Scientist: The binder covers a surface of a bacterial YopX protein domain-containing protein that takes in a strand edge, a short helix and loops bearing aromatic and charged side chains.

The target reads: MTKMFSYKKQDGTIVSIPQDILYDVSILDKPRIWVDFNTPFDDMYFLSRLDIIKDSEGNEIELKENMEVSVFDYDLDENDNPDHLLADGIAILNHTGISTHVKWLIKVLPNKKYGRFYWVSDTKK

The starting minibinder, 85 residues long, reads: SPVIFEFDYEEDGEPRRLRVSKDNLEEFRELLADGSKEELISLVIFMRLFVRGSPANDEVVNEELKEMSNEELVEFLVEAVEQAQ

This is the structural model for those sequences.
């Protein structure tokens, strides 16, 4: 039996997910930095506590002010298949006074083709 | 305390289920103790997607999760369940 995680949604639907499907980065359109889109403050999100971070392919990236970055967070489509949430923007220093241990933020900017937020599936149309 | 999520697994060829809540954190911790890094990170991702009010996503920048030790990830997950709404 494969290890499974299960959760009951508010509408009574039960989600059961095999452990290995959630961590799949092979579907990304390009290497991206993993961020958490659930804690926004304006158009900014936590990017890194450190100047050097790894992308989804394990490449080291040295962050610099106003550097273009591409990011993702794990997501599912309506059938519980992986379809990650994507964004693009620039790395900026955290001068907000909030969570000051996080040195770098991403300021999300609209992608010319896809907008601010889009899914992996949108890049394949 | 309400059940937050269920963990189906196999022990000695037998199916088992842990109904994770604030009331069985030690059993949850023990179940996670032998977990691989990938299993622990997958559970973080699951909690972020489905467990409302979990602080698992609030304190740790995501790619830095891969640099945490397994022991740190286990405590992160236990604390997330303890603080879940």
């Amino acid at each position: 039996m494969t290890k499974m995680f299960s959760y009951k949604k508010q509408d009574g639907t039960i989600v059961s997910i095999p452990q290995d499907i959630l961590y799949d980065v092979s579907i990304l359109d390009k290497p991206r930095i993993w961020v958490d889109f659930n804690t926004p403050f304006d158009d900014m999100y936590f990017l890194s506590r450190l100047d050097i971070i790894k992308d989804s392919e394990g490449n080291e990236i040295e962050l610099k002010e106003n550097m273009e970055v591409s990011v993702f967070d794990y997501d599912l489509d309506e059938n519980d298949n992986p379809d990650h949430l994507l964004a693009d923007g620039i790395a900026i220093l955290n001068h907000t006074g909030i969570s000051t241990h996080v040195k770098w933020l991403i300021k999300v900017l609209p992608n010319k083709k896809y907008g601010r937020f889009y899914w992996v599936s949108d890049t394949k149309k | 305390s309400p059940v937050i999520f269920e963990f189906d697994y196999e022990e000695d060829g037998e199916p088992r289920r842990l109904r994770v809540s604030k009331d069985n954190l030690e059993e949850f911790r023990e179940l996670l103790a032998d977990g691989s890094k990938e299993e622990l990170i997958s559970l973080v991702i699951f909690m972020r997607l489905f467990v409302r009010g979990s602080p698992a996503n609030d304190e740790v920048v995501n790619e830095e999760l891969k640099e945490m030790s397994n022991e740190e990830l286990v405590e992160f997950l236990v604390e997330a369940v303890e603080q879940a709404q």

How should I take the comparisons?

Colleague: The structures and effects on binding are all computed, not measured. Each candidate is compared with its parent, the best design so far.

Scientist: What comes of giving the binder aspartate in place of both Glu39 and Glu63?

Colleague: Predicted affinity holds about level, so the parent stays. Asp39 preserves the salt bridge to target Lys3, while position 63 trades packing against target Trp34 and Ile53 for a hydrogen bond to Ser48.

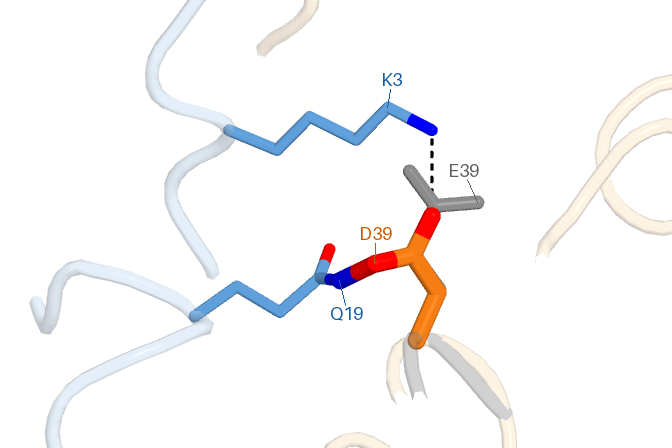
Aspartate in place of Glu39 near target Lys3 and Gln19, with the old side chain gray, the new orange and target residues blue. These views use one predicted model apiece and draw its polar contacts as dashes; some don't hold up in repeat predictions, and the text doesn't count them.

Scientist: And tyrosine in place of Glu64?

Colleague: Predicted affinity falls. Glu64, in the fourth helix, forms a salt bridge with target Arg49 and hydrogen-bonds to its backbone. This candidate cannot be placed reliably, but losing the charge pair is a plausible cause.

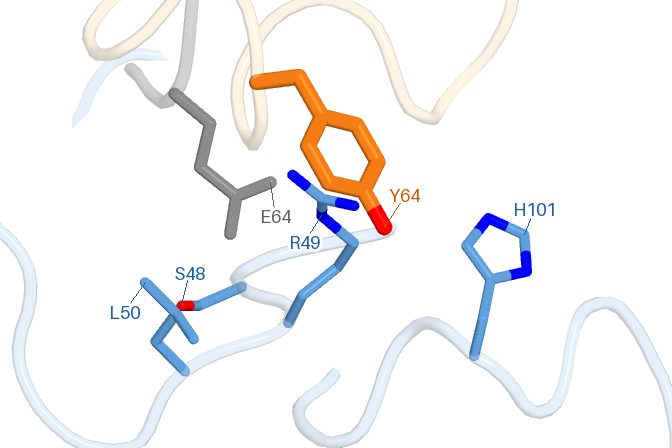
Tyrosine in place of Glu64, overlaid on the parent's pose near target Arg49.

Scientist: What about histidine in place of Glu6, tyrosine in place of Ile45 and glycine in place of Phe50?

Colleague: Predicted affinity falls sharply. In the parent, Glu6 pairs backbones with target Ser6, Ile45 nestles among target Leu22, Tyr23, Trp34 and Tyr74, and Phe50 covers target Tyr7, Val15, Ile17 and Leu76. Crowding at 45 or lost packing at 50 could be responsible, but the new pose is uncertain and the edits cannot be separated.

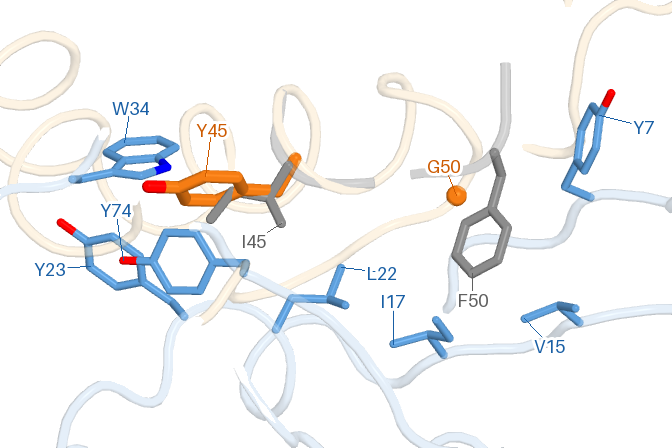
Glycine in place of Phe50 and tyrosine in place of Ile45, overlaid on the parent's pose near target Tyr7 and Trp34.

Scientist: Leucine in place of Asn57?

Colleague: Predicted affinity rises, and this candidate becomes the parent. Asn57, in the third helix, rests against target Asp36, which leucine only grazes. Binder Asp8 gains packing with target Met4, but the contacts offer no clear explanation.

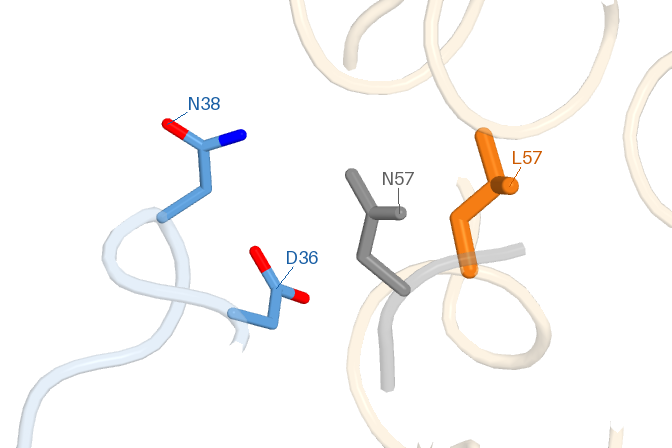
Leucine in place of Asn57 near target Asp36 and Asn38.

Scientist: How does histidine in place of Phe46 fare?

Colleague: It brings a steep fall in predicted affinity. From the second helix, Phe46 reaches target Phe5, Ser6, Tyr7, Ile17 and Leu22. No dependable pose emerges with histidine, whose smaller, polar ring probably suits this largely hydrophobic pocket poorly.

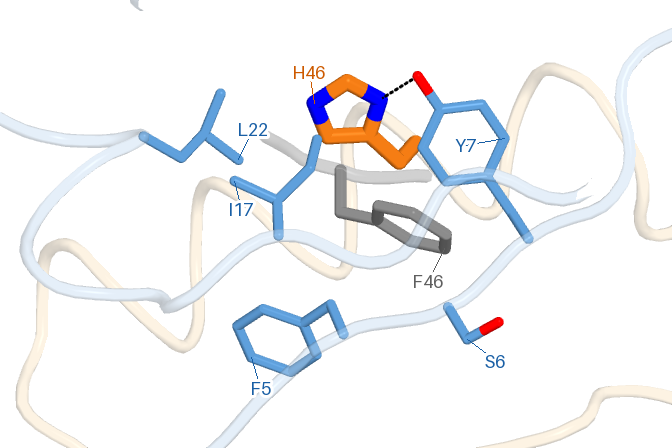
Histidine in place of Phe46 near target Phe5, Tyr7, Ile17 and Leu22.

Scientist: Isoleucine in place of Phe7, with lysine in place of Arg48?

Colleague: Predicted affinity rises greatly, and both edits carry forward. Ile7 still touches target Lys3 and Phe5, and Lys48 keeps the salt bridge to target Asp36 while shedding arginine's other contacts. Binder Tyr9 and Leu31 now meet target Lys3, though other contacts vanish. The strand may settle better, but neither edit can be credited alone.

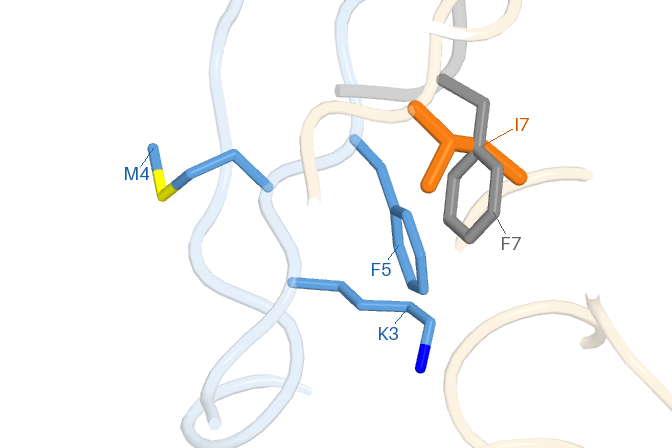
Isoleucine in place of Phe7 near target Lys3, Met4 and Phe5.

Scientist: Tyrosine in place of Asp8, with leucine in place of Glu38?

Colleague: Predicted affinity falls a long way. Position 8 loses its backbone pairing with target Met4 and leans on Ser6 instead. Leu38 retains target Tyr23 and adds Gln19, but binder Ser42 loses its hydrogen bond to that glutamine's backbone. The new packing seemingly cannot repay the lost bonds.

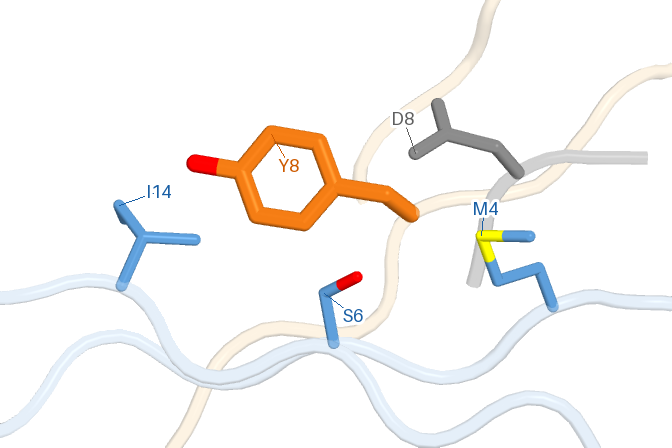
Tyrosine in place of Asp8 near target Met4 and Ser6.

Scientist: What does phenylalanine in place of Gly35 do?

Colleague: Predicted affinity rises, giving a new parent. The loop glycine has no lasting contact, whereas the ring lies against target Lys3 and Phe5. Binder Ile7 and Leu31 let go of that lysine, but burying more nonpolar surface probably outweighs this.

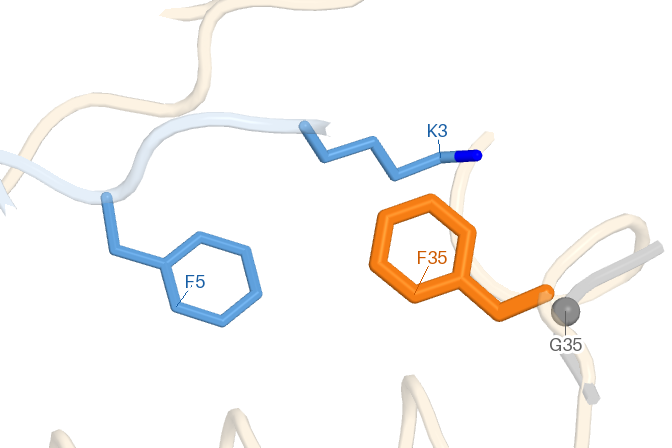
Phenylalanine in place of Gly35 near target Lys3 and Phe5.

Scientist: Threonine in place of Asp58?

Colleague: Predicted affinity hardly moves, and the parent stands. Threonine settles against target Thr39, which aspartate only brushes, but that contact appears to be worth little.

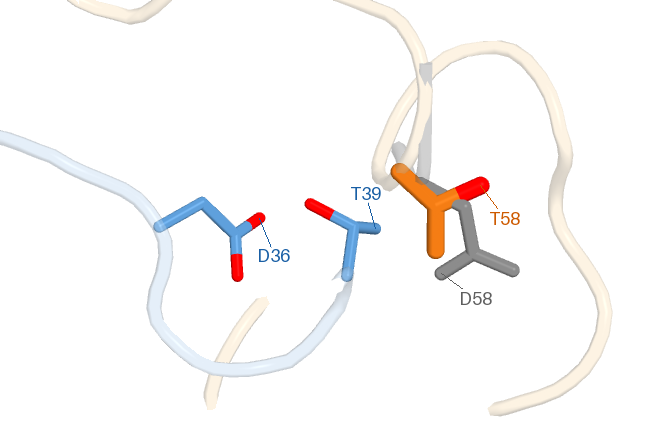
Threonine in place of Asp58 near target Asp36 and Thr39.

Scientist: And phenylalanine in place of Glu59?

Colleague: Predicted affinity is about the same, so the edit is dropped. Glu59 skims the target's Phe46 and His101, and the new ring finds no steady partner, presumably leaving it little to bury.

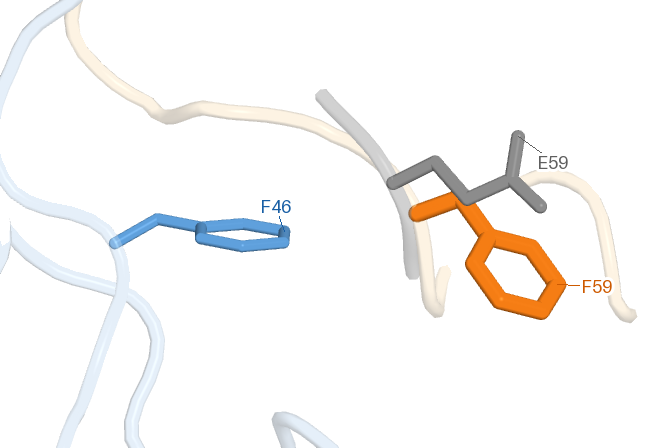
Phenylalanine in place of Glu59 near the target's Phe46.

Scientist: What about leucine in place of Ile45?

Colleague: The fall in predicted affinity is large. Leucine keeps target Tyr23, Trp34 and Tyr74 but loses Leu22. Since the two side chains are isomers, shape is the likely reason: isoleucine branches nearer the backbone and seems to fit this hollow more closely.

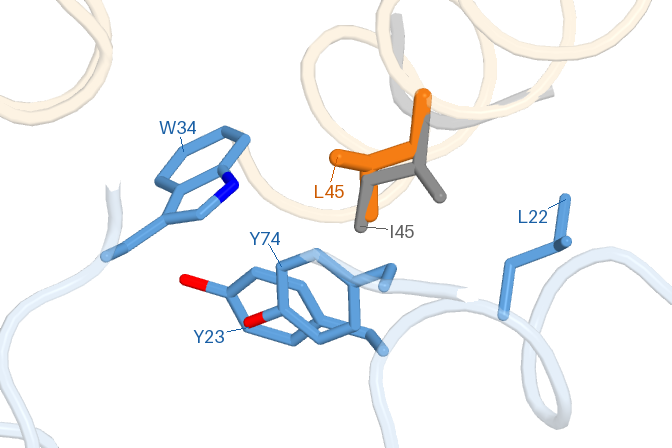
Leucine in place of Ile45 among target Leu22, Tyr23, Trp34 and Tyr74.

Scientist: Leucine in place of Ser42, plus tyrosine in place of Phe46?

Colleague: Predicted affinity falls heavily. Leu42 touches more target residues but cannot make serine's hydrogen bonds to target Gln19. Tyr46 bonds to the backbone of target Ile17 while losing Ser6 and Tyr7. Added bulk at these neighboring helix positions may spoil the fit.

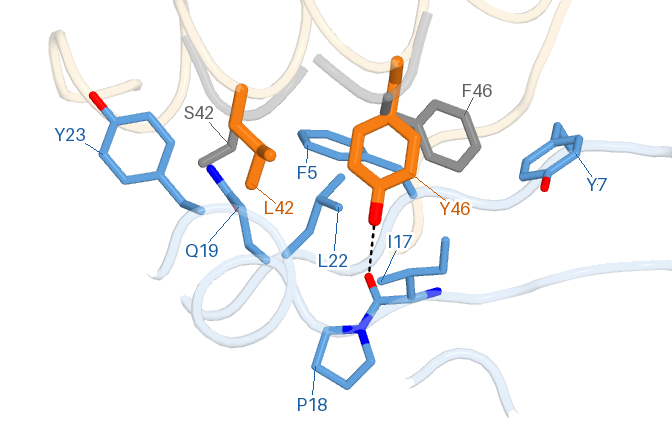
Leucine in place of Ser42 and tyrosine in place of Phe46 near target Phe5, Ile17 and Gln19.

Scientist: Leucine in place of Ile41, threonine in place of Asp58 and asparagine in place of Glu63?

Colleague: Predicted affinity rises, and all three join the parent. Position 63 exchanges packing against target Leu50 and Ile53 for contact with Ile33 and hydrogen bonds to the backbones of Trp34 and Lys54. Leu41 keeps target Tyr23 but releases Trp34, and Thr58, neutral alone earlier, makes only glancing contacts. The new bonds may explain the gain, though no candidate isolates Asn63.

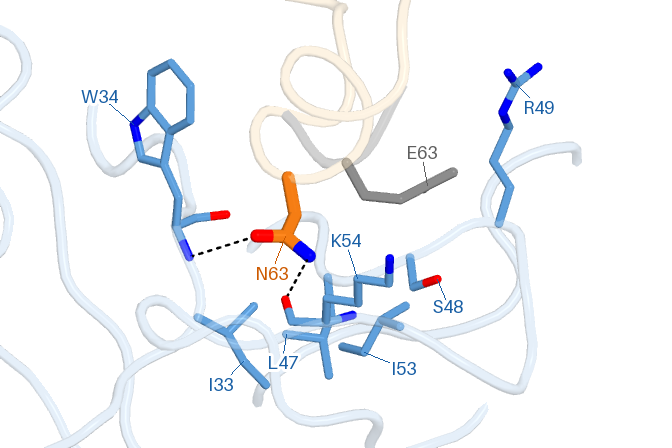
Asparagine in place of Glu63 near target Ile33, Trp34 and Lys54.

Scientist: Asparagine in place of Phe46?

Colleague: Predicted affinity falls far below the parent's. Asparagine bonds to the backbone of target Gln19 but retains only Phe5 of the ring's target partners. A small amide probably leaves the pocket underfilled.

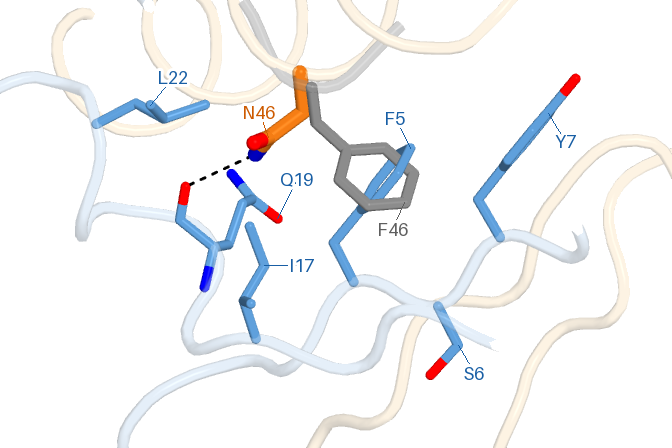
Asparagine in place of Phe46 near target Phe5, Gln19 and Leu22.

Scientist: And tyrosine in place of Phe46 by itself?

Colleague: Predicted affinity falls here too. Tyrosine keeps most of the packing and bonds to the backbones of target Ser6 and Tyr7, but binder Phe50 loses its own bond to target Tyr7. As with histidine and asparagine, polarity seems unwelcome.

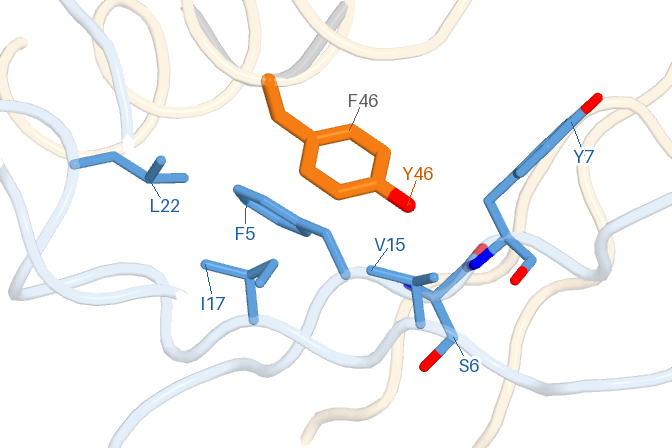
Tyrosine in place of Phe46 near target Phe5, Ser6 and Tyr7.

Scientist: Isoleucine in place of Leu49?

Colleague: There is little change in predicted affinity, so Leu49 stays. Both touch target Leu76, and isoleucine adds Asp75. Branching seems to matter less here than at binder position 45.

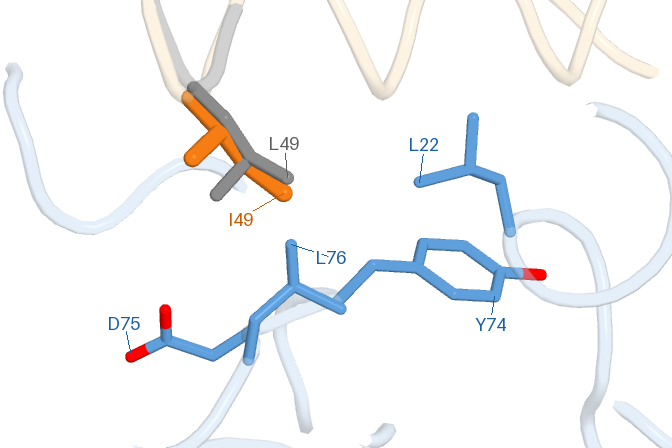
Isoleucine in place of Leu49 near target Asp75 and Leu76.

Scientist: What about tyrosine in place of Phe50?

Colleague: Predicted affinity stays roughly even, and the parent is kept. Tyrosine loses target Leu76 but preserves the hydrogen bond to Tyr7 and the packing against Tyr7 and Val15, which apparently suffices.

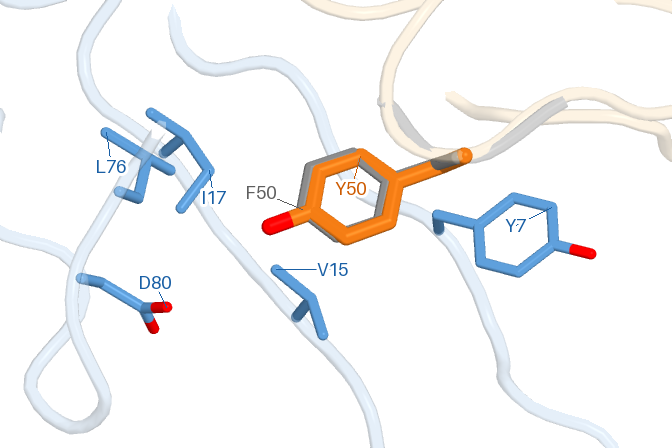
Tyrosine in place of Phe50 near target Tyr7, Val15 and Leu76.

Scientist: Which candidate is best overall?

Colleague: The one carrying Ile7, Phe35, Leu41, Lys48, Leu57, Thr58 and Asn63. Its modelled interface is confident, and its predicted affinity is far above the starting design's.

Its sequence is: SPVIFEIDYEEDGEPRRLRVSKDNLEEFRELLADFSKEELLSLVIFMKLFVRGSPALTEVVNNELKEMSNEELVEFLVEAVEQAQ

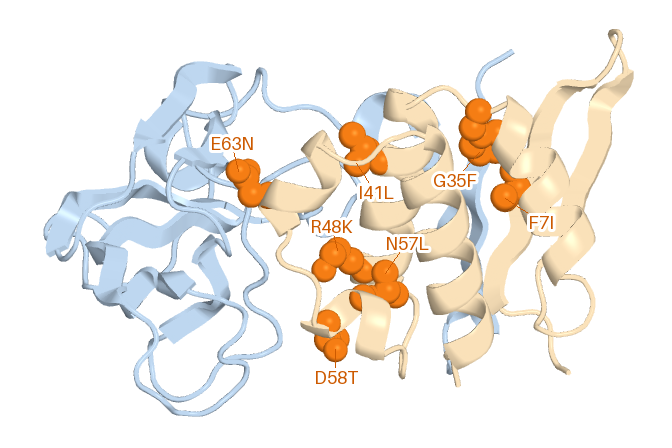
The final complex, with the target pale blue, the binder pale orange and side chains that differ from the start as orange spheres.

Scientist: So what does this target want from a binder?

Colleague: The predictions favor a closely fitted hydrophobic face on the binder's second helix: isoleucine at 45, phenylalanine at 46, either leucine or isoleucine at 49 and an aromatic ring at 50. Alongside, they favor backbone pairing from binder positions 6 and 8 to the target's strand, and phenylalanine at 35 against target Lys3 and Phe5. Ile7 and Lys48 are supported as a pair.

Around that core, the favored design has polar anchors: Ser42 to target Gln19, an acid at 39 to target Lys3, Lys48 to target Asp36, Asn63 to the target's backbone and Glu64 to target Arg49. The predictions argue against adding polarity at 46, reshaping 45, putting tyrosine at 64, or combining edits that trade hydrogen bonds to the target's backbone for bulk.